The surface covered by the binder was a largely hydrophobic face of a DUF2993 domain-containing protein from Bacillaceae, formed by strands, helices and loops and dotted with charged side chains. The binder was an 88-residue minibinder with four helices.

Target sequence: MDFFDKIKSGINRVKDSDGIPVPITADMLQRVLKRNEKLQEVVVEIKKGEIIVTGKAEADLKVAKKDVSFSITLQPVRMKGRELIFKIAKLKPLNLSILNKRIFDKPPHLTYQSGHIRIDFNSWDLVRKIPVGKIKSYQLGEGKIVVMVGV

Starting binder sequence: MSEEEKKEIKEIEEIIKEFEKKHDKEIAKLQLKLLRKNKKFFVKESLKAIKKNLKKAVESKNEEERKLFIAATFFALGQFPADASLLL

In the starting design, the binder's fourth helix supplied much of the interface, with its Phe75 lying against target Val22, Ile24, Ile135, Val147 and Val149. The second helix ran past target Leu126, Lys129 and Ile130, and binder Glu5 formed a salt bridge with target Arg31.

All structures and effects were computed rather than measured, each effect by comparing predicted interfaces. Every mutant was built on, and judged against, the best design so far, called the reference.

The first mutant examined was Glu64Trp + Leu68Tyr + Leu86Phe, and its predicted binding was diminished. Binder Trp64 reached target Val151, where the glutamate had no stable partner. Tyr68 added target Gly19 to the leucine's contacts, and Phe86 extended from target Trp124 to Leu110 and Ile119. These added contacts did not explain the decline, and the starting design remained the reference.

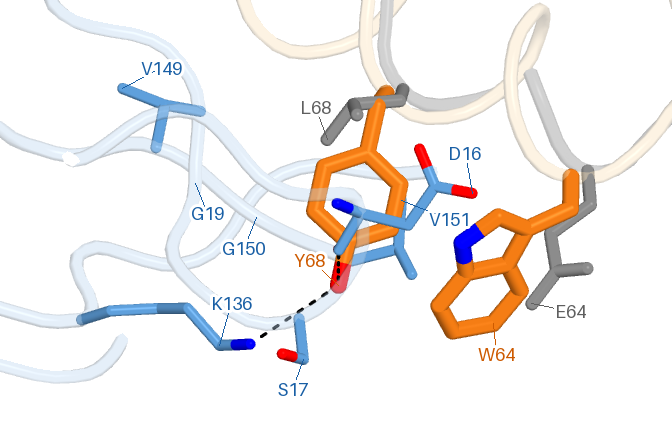
Leu68Tyr and Glu64Trp near target Gly19, Gly150 and Val151, with old side chains gray, new ones orange and target residues blue. The close-ups each come from a single predicted structure, whose polar contacts are dashed; the text follows the consensus of the predictions, so the two can differ.

In the modelling, Phe42Val + Leu68Phe + Leu86Phe appeared to compromise binding severely. In the reference, binder loop residue Phe42 made a backbone hydrogen bond to target Arg31, while Leu68 and Leu86 anchored opposite ends of the fourth helix. The mutant could not be placed reliably on the target, so there were no new contacts to interpret.

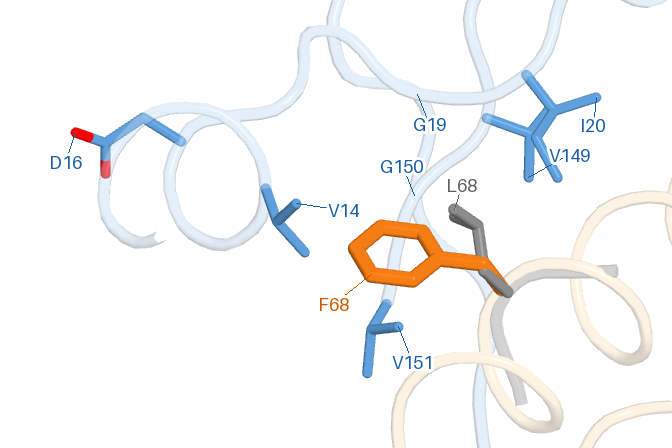
Leu68Phe beside target Gly19, Ile20, Gly150 and Val151.

Of the reference and the Gln79Phe mutant, the better predicted binder was the mutant. Gln79, on the binder's fourth helix, had touched only target Val127. The phenylalanine kept that contact and added target Arg82, Phe121 and Ile130, suggesting that an aromatic ring filled this mostly nonpolar pocket better than a polar amide. Elsewhere, binder Leu30, Lys37 and Ala84 picked up target Ile130, Leu126 and Val32, respectively. Gln79Phe was carried forward.

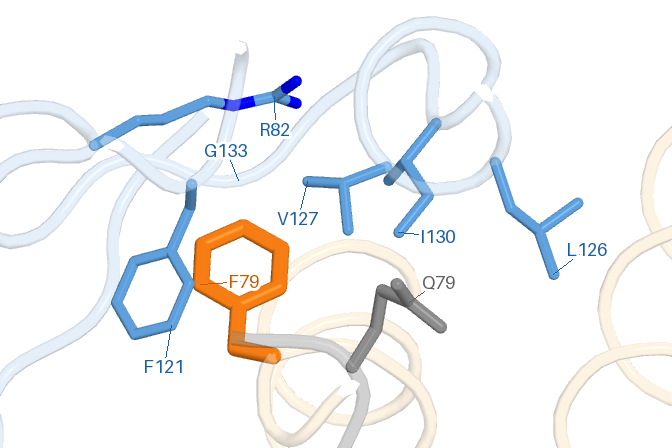
Gln79Phe among target Arg82, Phe121, Val127 and Ile130.

In our screen, Leu30Ile + Phe79Tyr + Phe80Arg was predicted to weaken binding. Binder Ile30 kept the leucine's partners, and Tyr79 traded contact with target Arg82 for hydrogen bonds to the backbone of target Val132 and Gly133. Binder Phe80, which in the new reference lay against target Ile24, Met28, Leu29 and Val32, gave way to an arginine that retained only Val32. Placing a charge on that hydrophobic patch was a plausible cost, though it was not tested alone.

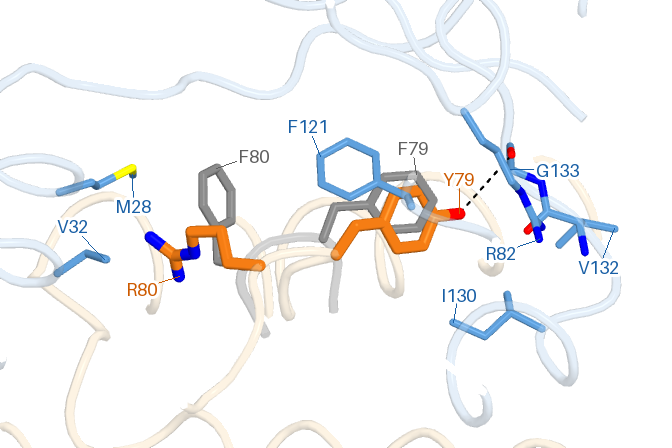
Phe79Tyr and Phe80Arg with target Met28, Val32, Phe121, Val132 and Gly133.

Next came Ser46Asp + Ala49Met + Leu87Ile, which greatly diminished modelled binding. On the binder's third helix, position 46 still only grazed target Met28, and position 49 still met target Pro23. On the fourth, Ile87 left target Val32 for His109 and Trp124 while keeping Leu110, and binder Val43 lost target Met28. Either the shift at position 87 or an acidic group beside the methionine may have been responsible.

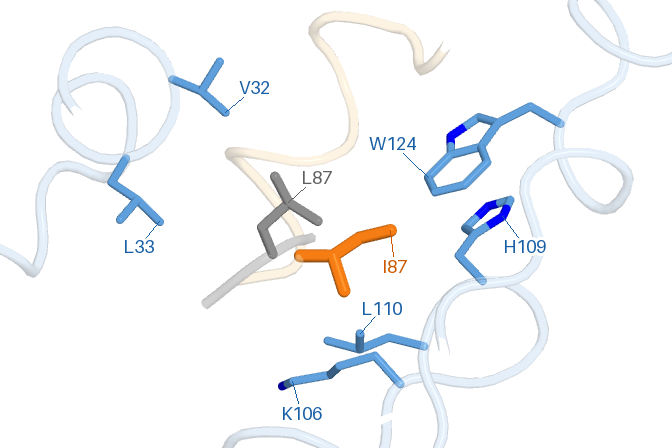
Leu87Ile near target Val32, His109, Leu110 and Trp124.

By the calculations, Leu30Phe + Lys40Arg + Ala71Arg appeared to impair binding heavily. Binder Ala71, on the fourth helix, had rested against target Val132. The arginine added a salt bridge to target Asp16 and a hydrogen bond to the backbone of target Val149, but binder Leu68, Ile70 and Phe75 each lost a hydrophobic contact, as though the long side chain had displaced the helix. On the second helix, Phe30 lost target Leu126, and Arg40 made a backbone hydrogen bond to target Arg35.

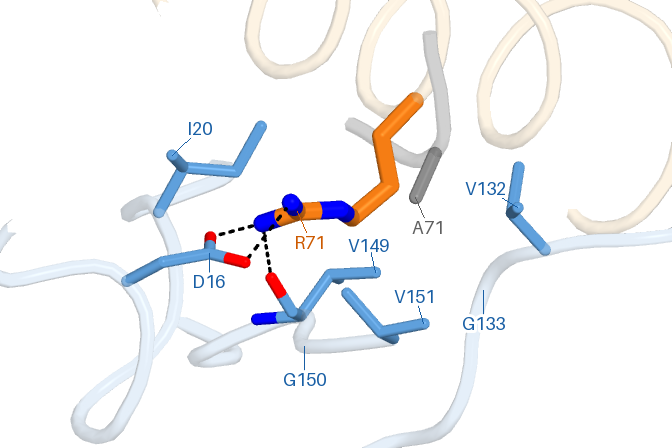
Ala71Arg with target Asp16, Val132, Val149 and Gly150.

Between the reference and Val43Arg + Ala71Val + Leu86Phe, the predictions favored the reference by a wide margin. In a binder loop, Arg43 gained a salt bridge to target Asp27, but gave up the valine's contact with target Met28 and sat near the like charge of target Arg31. Binder Val71 and Phe86 touched more of the target than their predecessors, while Leu34 and Lys37 came away from target Ile130 and Leu126. Charge repulsion and crowding were both possible causes.

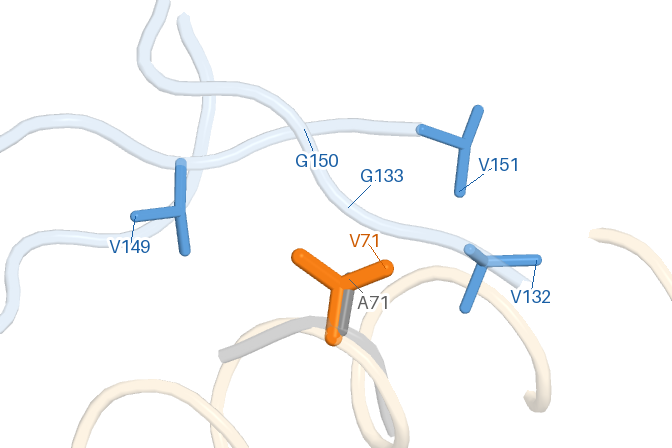
Ala71Val beside target Val132, Gly133 and Val149.

Glu45Trp + Phe74Asn + Phe75Trp was predicted to weaken binding sharply. Binder Trp45 exchanged a salt bridge with target Lys144 for packing against target Val22, Pro23 and Met28. Asn74 hydrogen-bonded to the backbone of target Val132 but lost target Pro131. Trp75, despite its size, no longer reached target Ile24 or Val147, which suggested that this pocket suited phenylalanine better, although the edits were not separated.

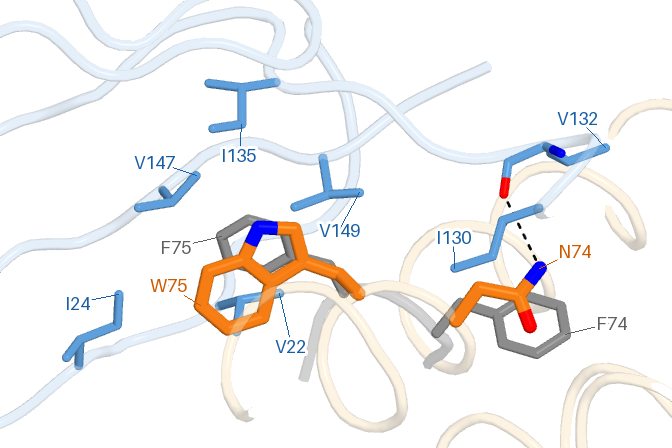
Phe75Trp and Phe74Asn with target Val22, Ile24, Val132, Ile135 and Val147.

When Phe80Trp was examined, predicted binding was essentially unaffected. The tryptophan kept target Met28 and reached target Phe121, but left Ile24, Leu29 and Val32. Binder Lys67 gained target Val151, while binder Leu30 and Leu34 lost target Ile130. The larger ring seemed to rearrange the packing without net benefit, and the reference was unchanged.

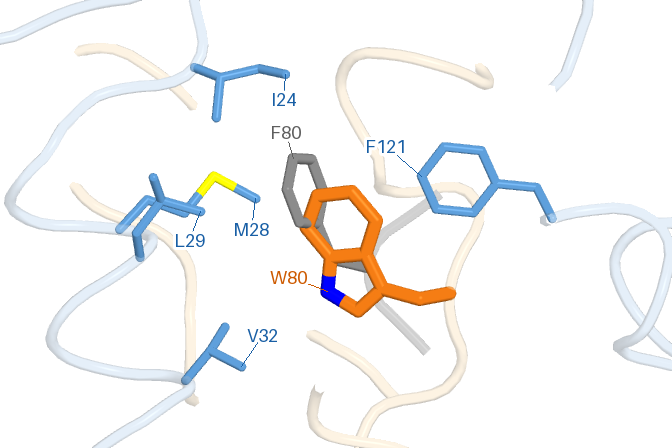
Phe80Trp among target Ile24, Met28, Leu29, Val32 and Phe121.

As modelled, Ile70Asp + Ala72Leu + Phe79Tyr appeared to compromise binding badly. In the reference, binder Ile70 touched target Val132, Ala72 touched target Ile20, and Phe79 sat beside target Phe121. The edits brought charge, bulk and a hydroxyl to these nonpolar contacts, but no dependable bound arrangement emerged to show which mattered.

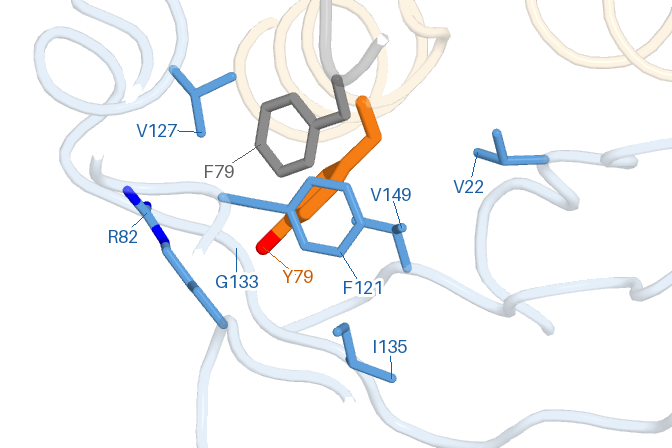
Phe79Tyr near target Arg82, Phe121, Val127 and Gly133.

Of the reference and Phe19Tyr + Leu68Phe + Asp83Leu, the mutant was expected to bind better. Binder Phe68 kept the leucine's partners and added target Gly19. Asp83 had brushed target Trp124, whereas Leu83 lightly touched target Leu84, Ile119 and Phe121, so removing a charge from nonpolar surroundings may have helped. Position 19, on the first helix, had no consistent target contact in either form. Binder Glu5 moved its salt bridge from target Arg31 to Arg35, which also gained backbone hydrogen bonds with binder Lys40 and Phe42. All three edits were kept, with their individual shares unknown.

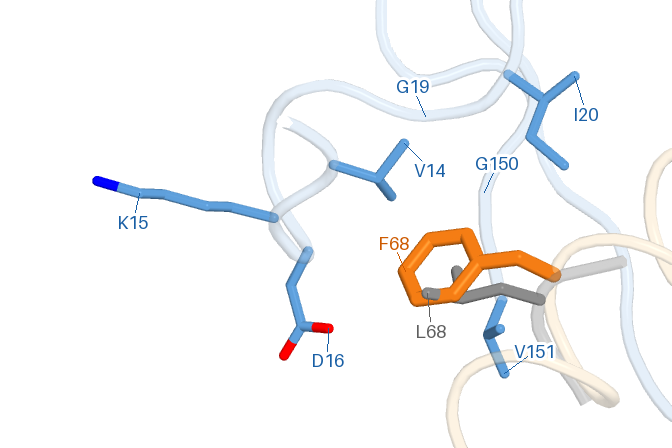
Leu68Phe with target Asp16, Gly19, Ile20, Gly150 and Val151.

The screen predicted that Lys37Glu + Ala49Ile + Phe80Trp would strengthen binding. Binder Ala49 had no lasting contact in this reference, whereas Ile49 lay against target Val22, Pro23 and Met28. Trp80 added target Ile24 and Leu29 to the phenylalanine's Met28 and Val32, and position 37 stayed on target Leu126. Ile49 and Trp80 may together have enclosed the target methionine more fully. Since Phe80Trp alone had been neutral on an earlier reference, it could not simply be given the credit. This mutant became the reference.

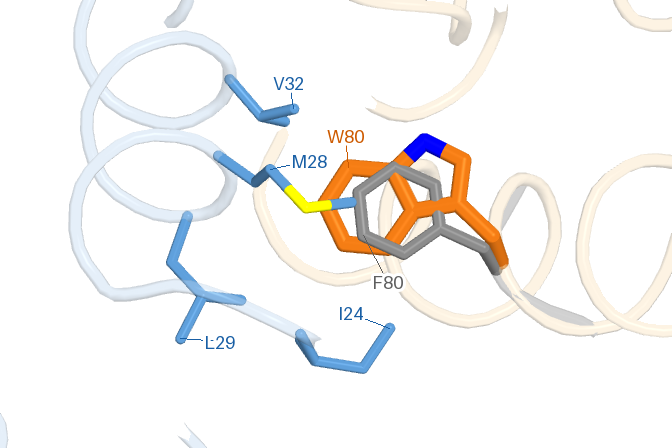
Phe80Trp beside target Ile24, Met28, Leu29 and Val32.

Leu88His was examined next and left computed binding about the same. At the binder's C-terminus, histidine kept the backbone hydrogen bond to target Asn36 but lost the leucine's packing against target Val32 and Arg35. That packing apparently contributed little, and the edit was not adopted.

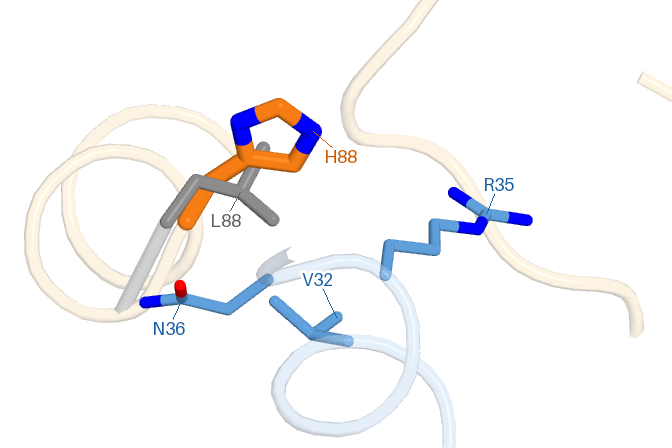
Leu88His near target Val32, Arg35 and Asn36.

According to the predictions, Phe68Tyr + Ala72Trp + Phe79Tyr appeared to reduce binding. Binder Tyr68 kept target Ile20 and met Ile11, but lost Asp18, Gly19, Gly150 and Val151. Trp72 touched target Phe4 in place of Ile20, and Tyr79 hydrogen-bonded to target Arg82. Binder Glu5 and Phe42 also lost their bonds to target Arg35. The larger side chains near the start of the fourth helix may have disturbed its fit against the target's loops.

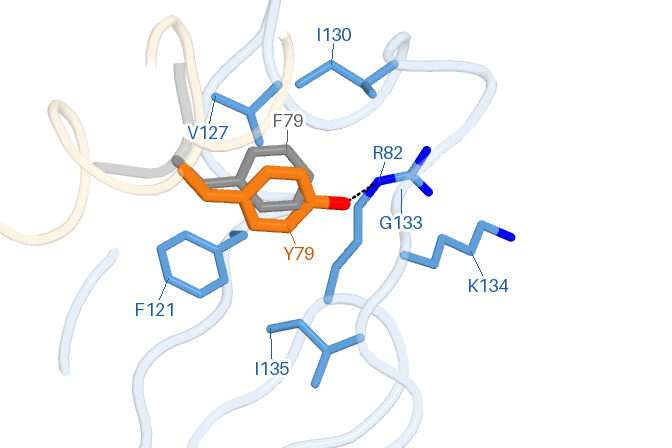
Phe79Tyr with target Arg82, Phe121, Val127, Ile130 and Ile135.

Set against Ala71Glu + Ala82Leu + Leu86Met, the reference was by far the better predicted binder. Binder Glu71 reached target Gly150 and Val151 and hydrogen-bonded to the latter's backbone, while binder Phe68 lost those same residues and Phe69 lost target Ile20. Leu82 kept the alanine's partners, and Met86 added target His109. As with arginine at position 71, a new polar bond seemed to come at the expense of neighboring hydrophobic packing.

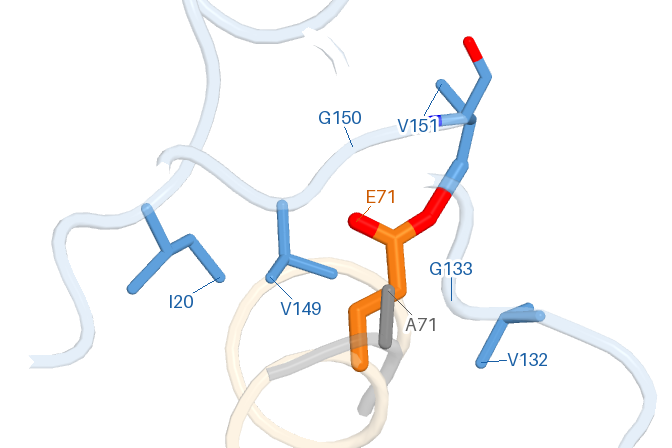
Ala71Glu beside target Val132, Gly150 and Val151.

Glu37Val + Glu45Arg + Lys67Asn was predicted to leave binding roughly unchanged. Binder Val37 only skimmed target Leu126, Arg45 lay against target Met28 as the glutamate had, and position 67 stayed in marginal contact with target Val132 and Val151. The salt bridge from binder Glu5 to target Arg35 disappeared. These positions seemed tolerant, and the reference was retained.

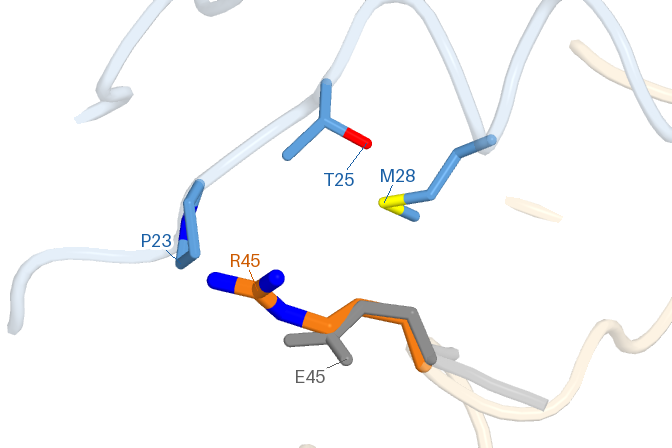
Glu45Arg near target Pro23, Thr25 and Met28.

The best design overall carried Phe19Tyr + Lys37Glu + Ala49Ile + Leu68Phe + Gln79Phe + Phe80Trp + Asp83Leu. It was predicted to bind far better than the starting design, and its interface was modelled with confidence.

Final binder sequence: MSEEEKKEIKEIEEIIKEYEKKHDKEIAKLQLKLLRENKKFFVKESLKIIKKNLKKAVESKNEEERKFFIAATFFALGFWPALASLLL

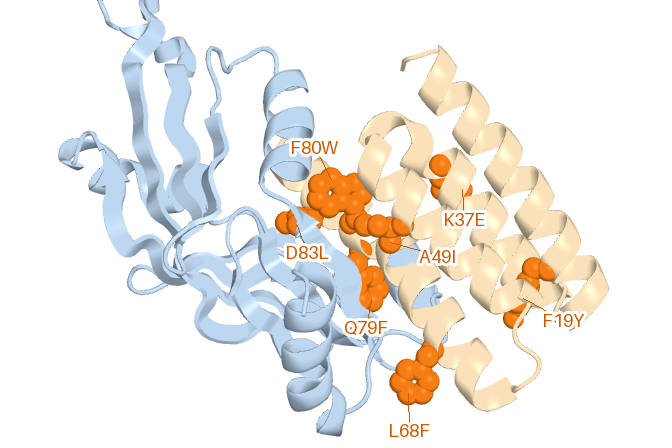
The whole final complex, with the target pale blue, the binder pale orange and side chains that differ from the start as orange spheres.

Against this target, the predictions favored a closely fitted hydrophobic face on the binder's fourth helix. The clearest case was Phe79, in the pocket lined by target Phe121, Val127 and Ile130, the only gain traced to a single edit. Alongside it, the interface rested on binder Phe75 against the target's strands, Phe68 by target Ile20 and Val151, and phenylalanine or tryptophan at position 80 by target Met28. Aliphatic side chains at binder positions 49 and 83 belonged to favored combinations, although a mutant with methionine at 49 fared poorly. Positions 37, 45, 67 and 88 tolerated some change.

The predictions disfavored every mutant that enlarged binder Ala71, put tyrosine at 68 or 79, or replaced Leu86, as well as those that brought charge to 43, 70 or 80 or replaced Phe74 and Phe75. Those edits always came with others, so each is a caution rather than a rule. New hydrogen bonds and salt bridges repeatedly failed to make up for lost nonpolar packing, so the predictions favored preserving that packing first.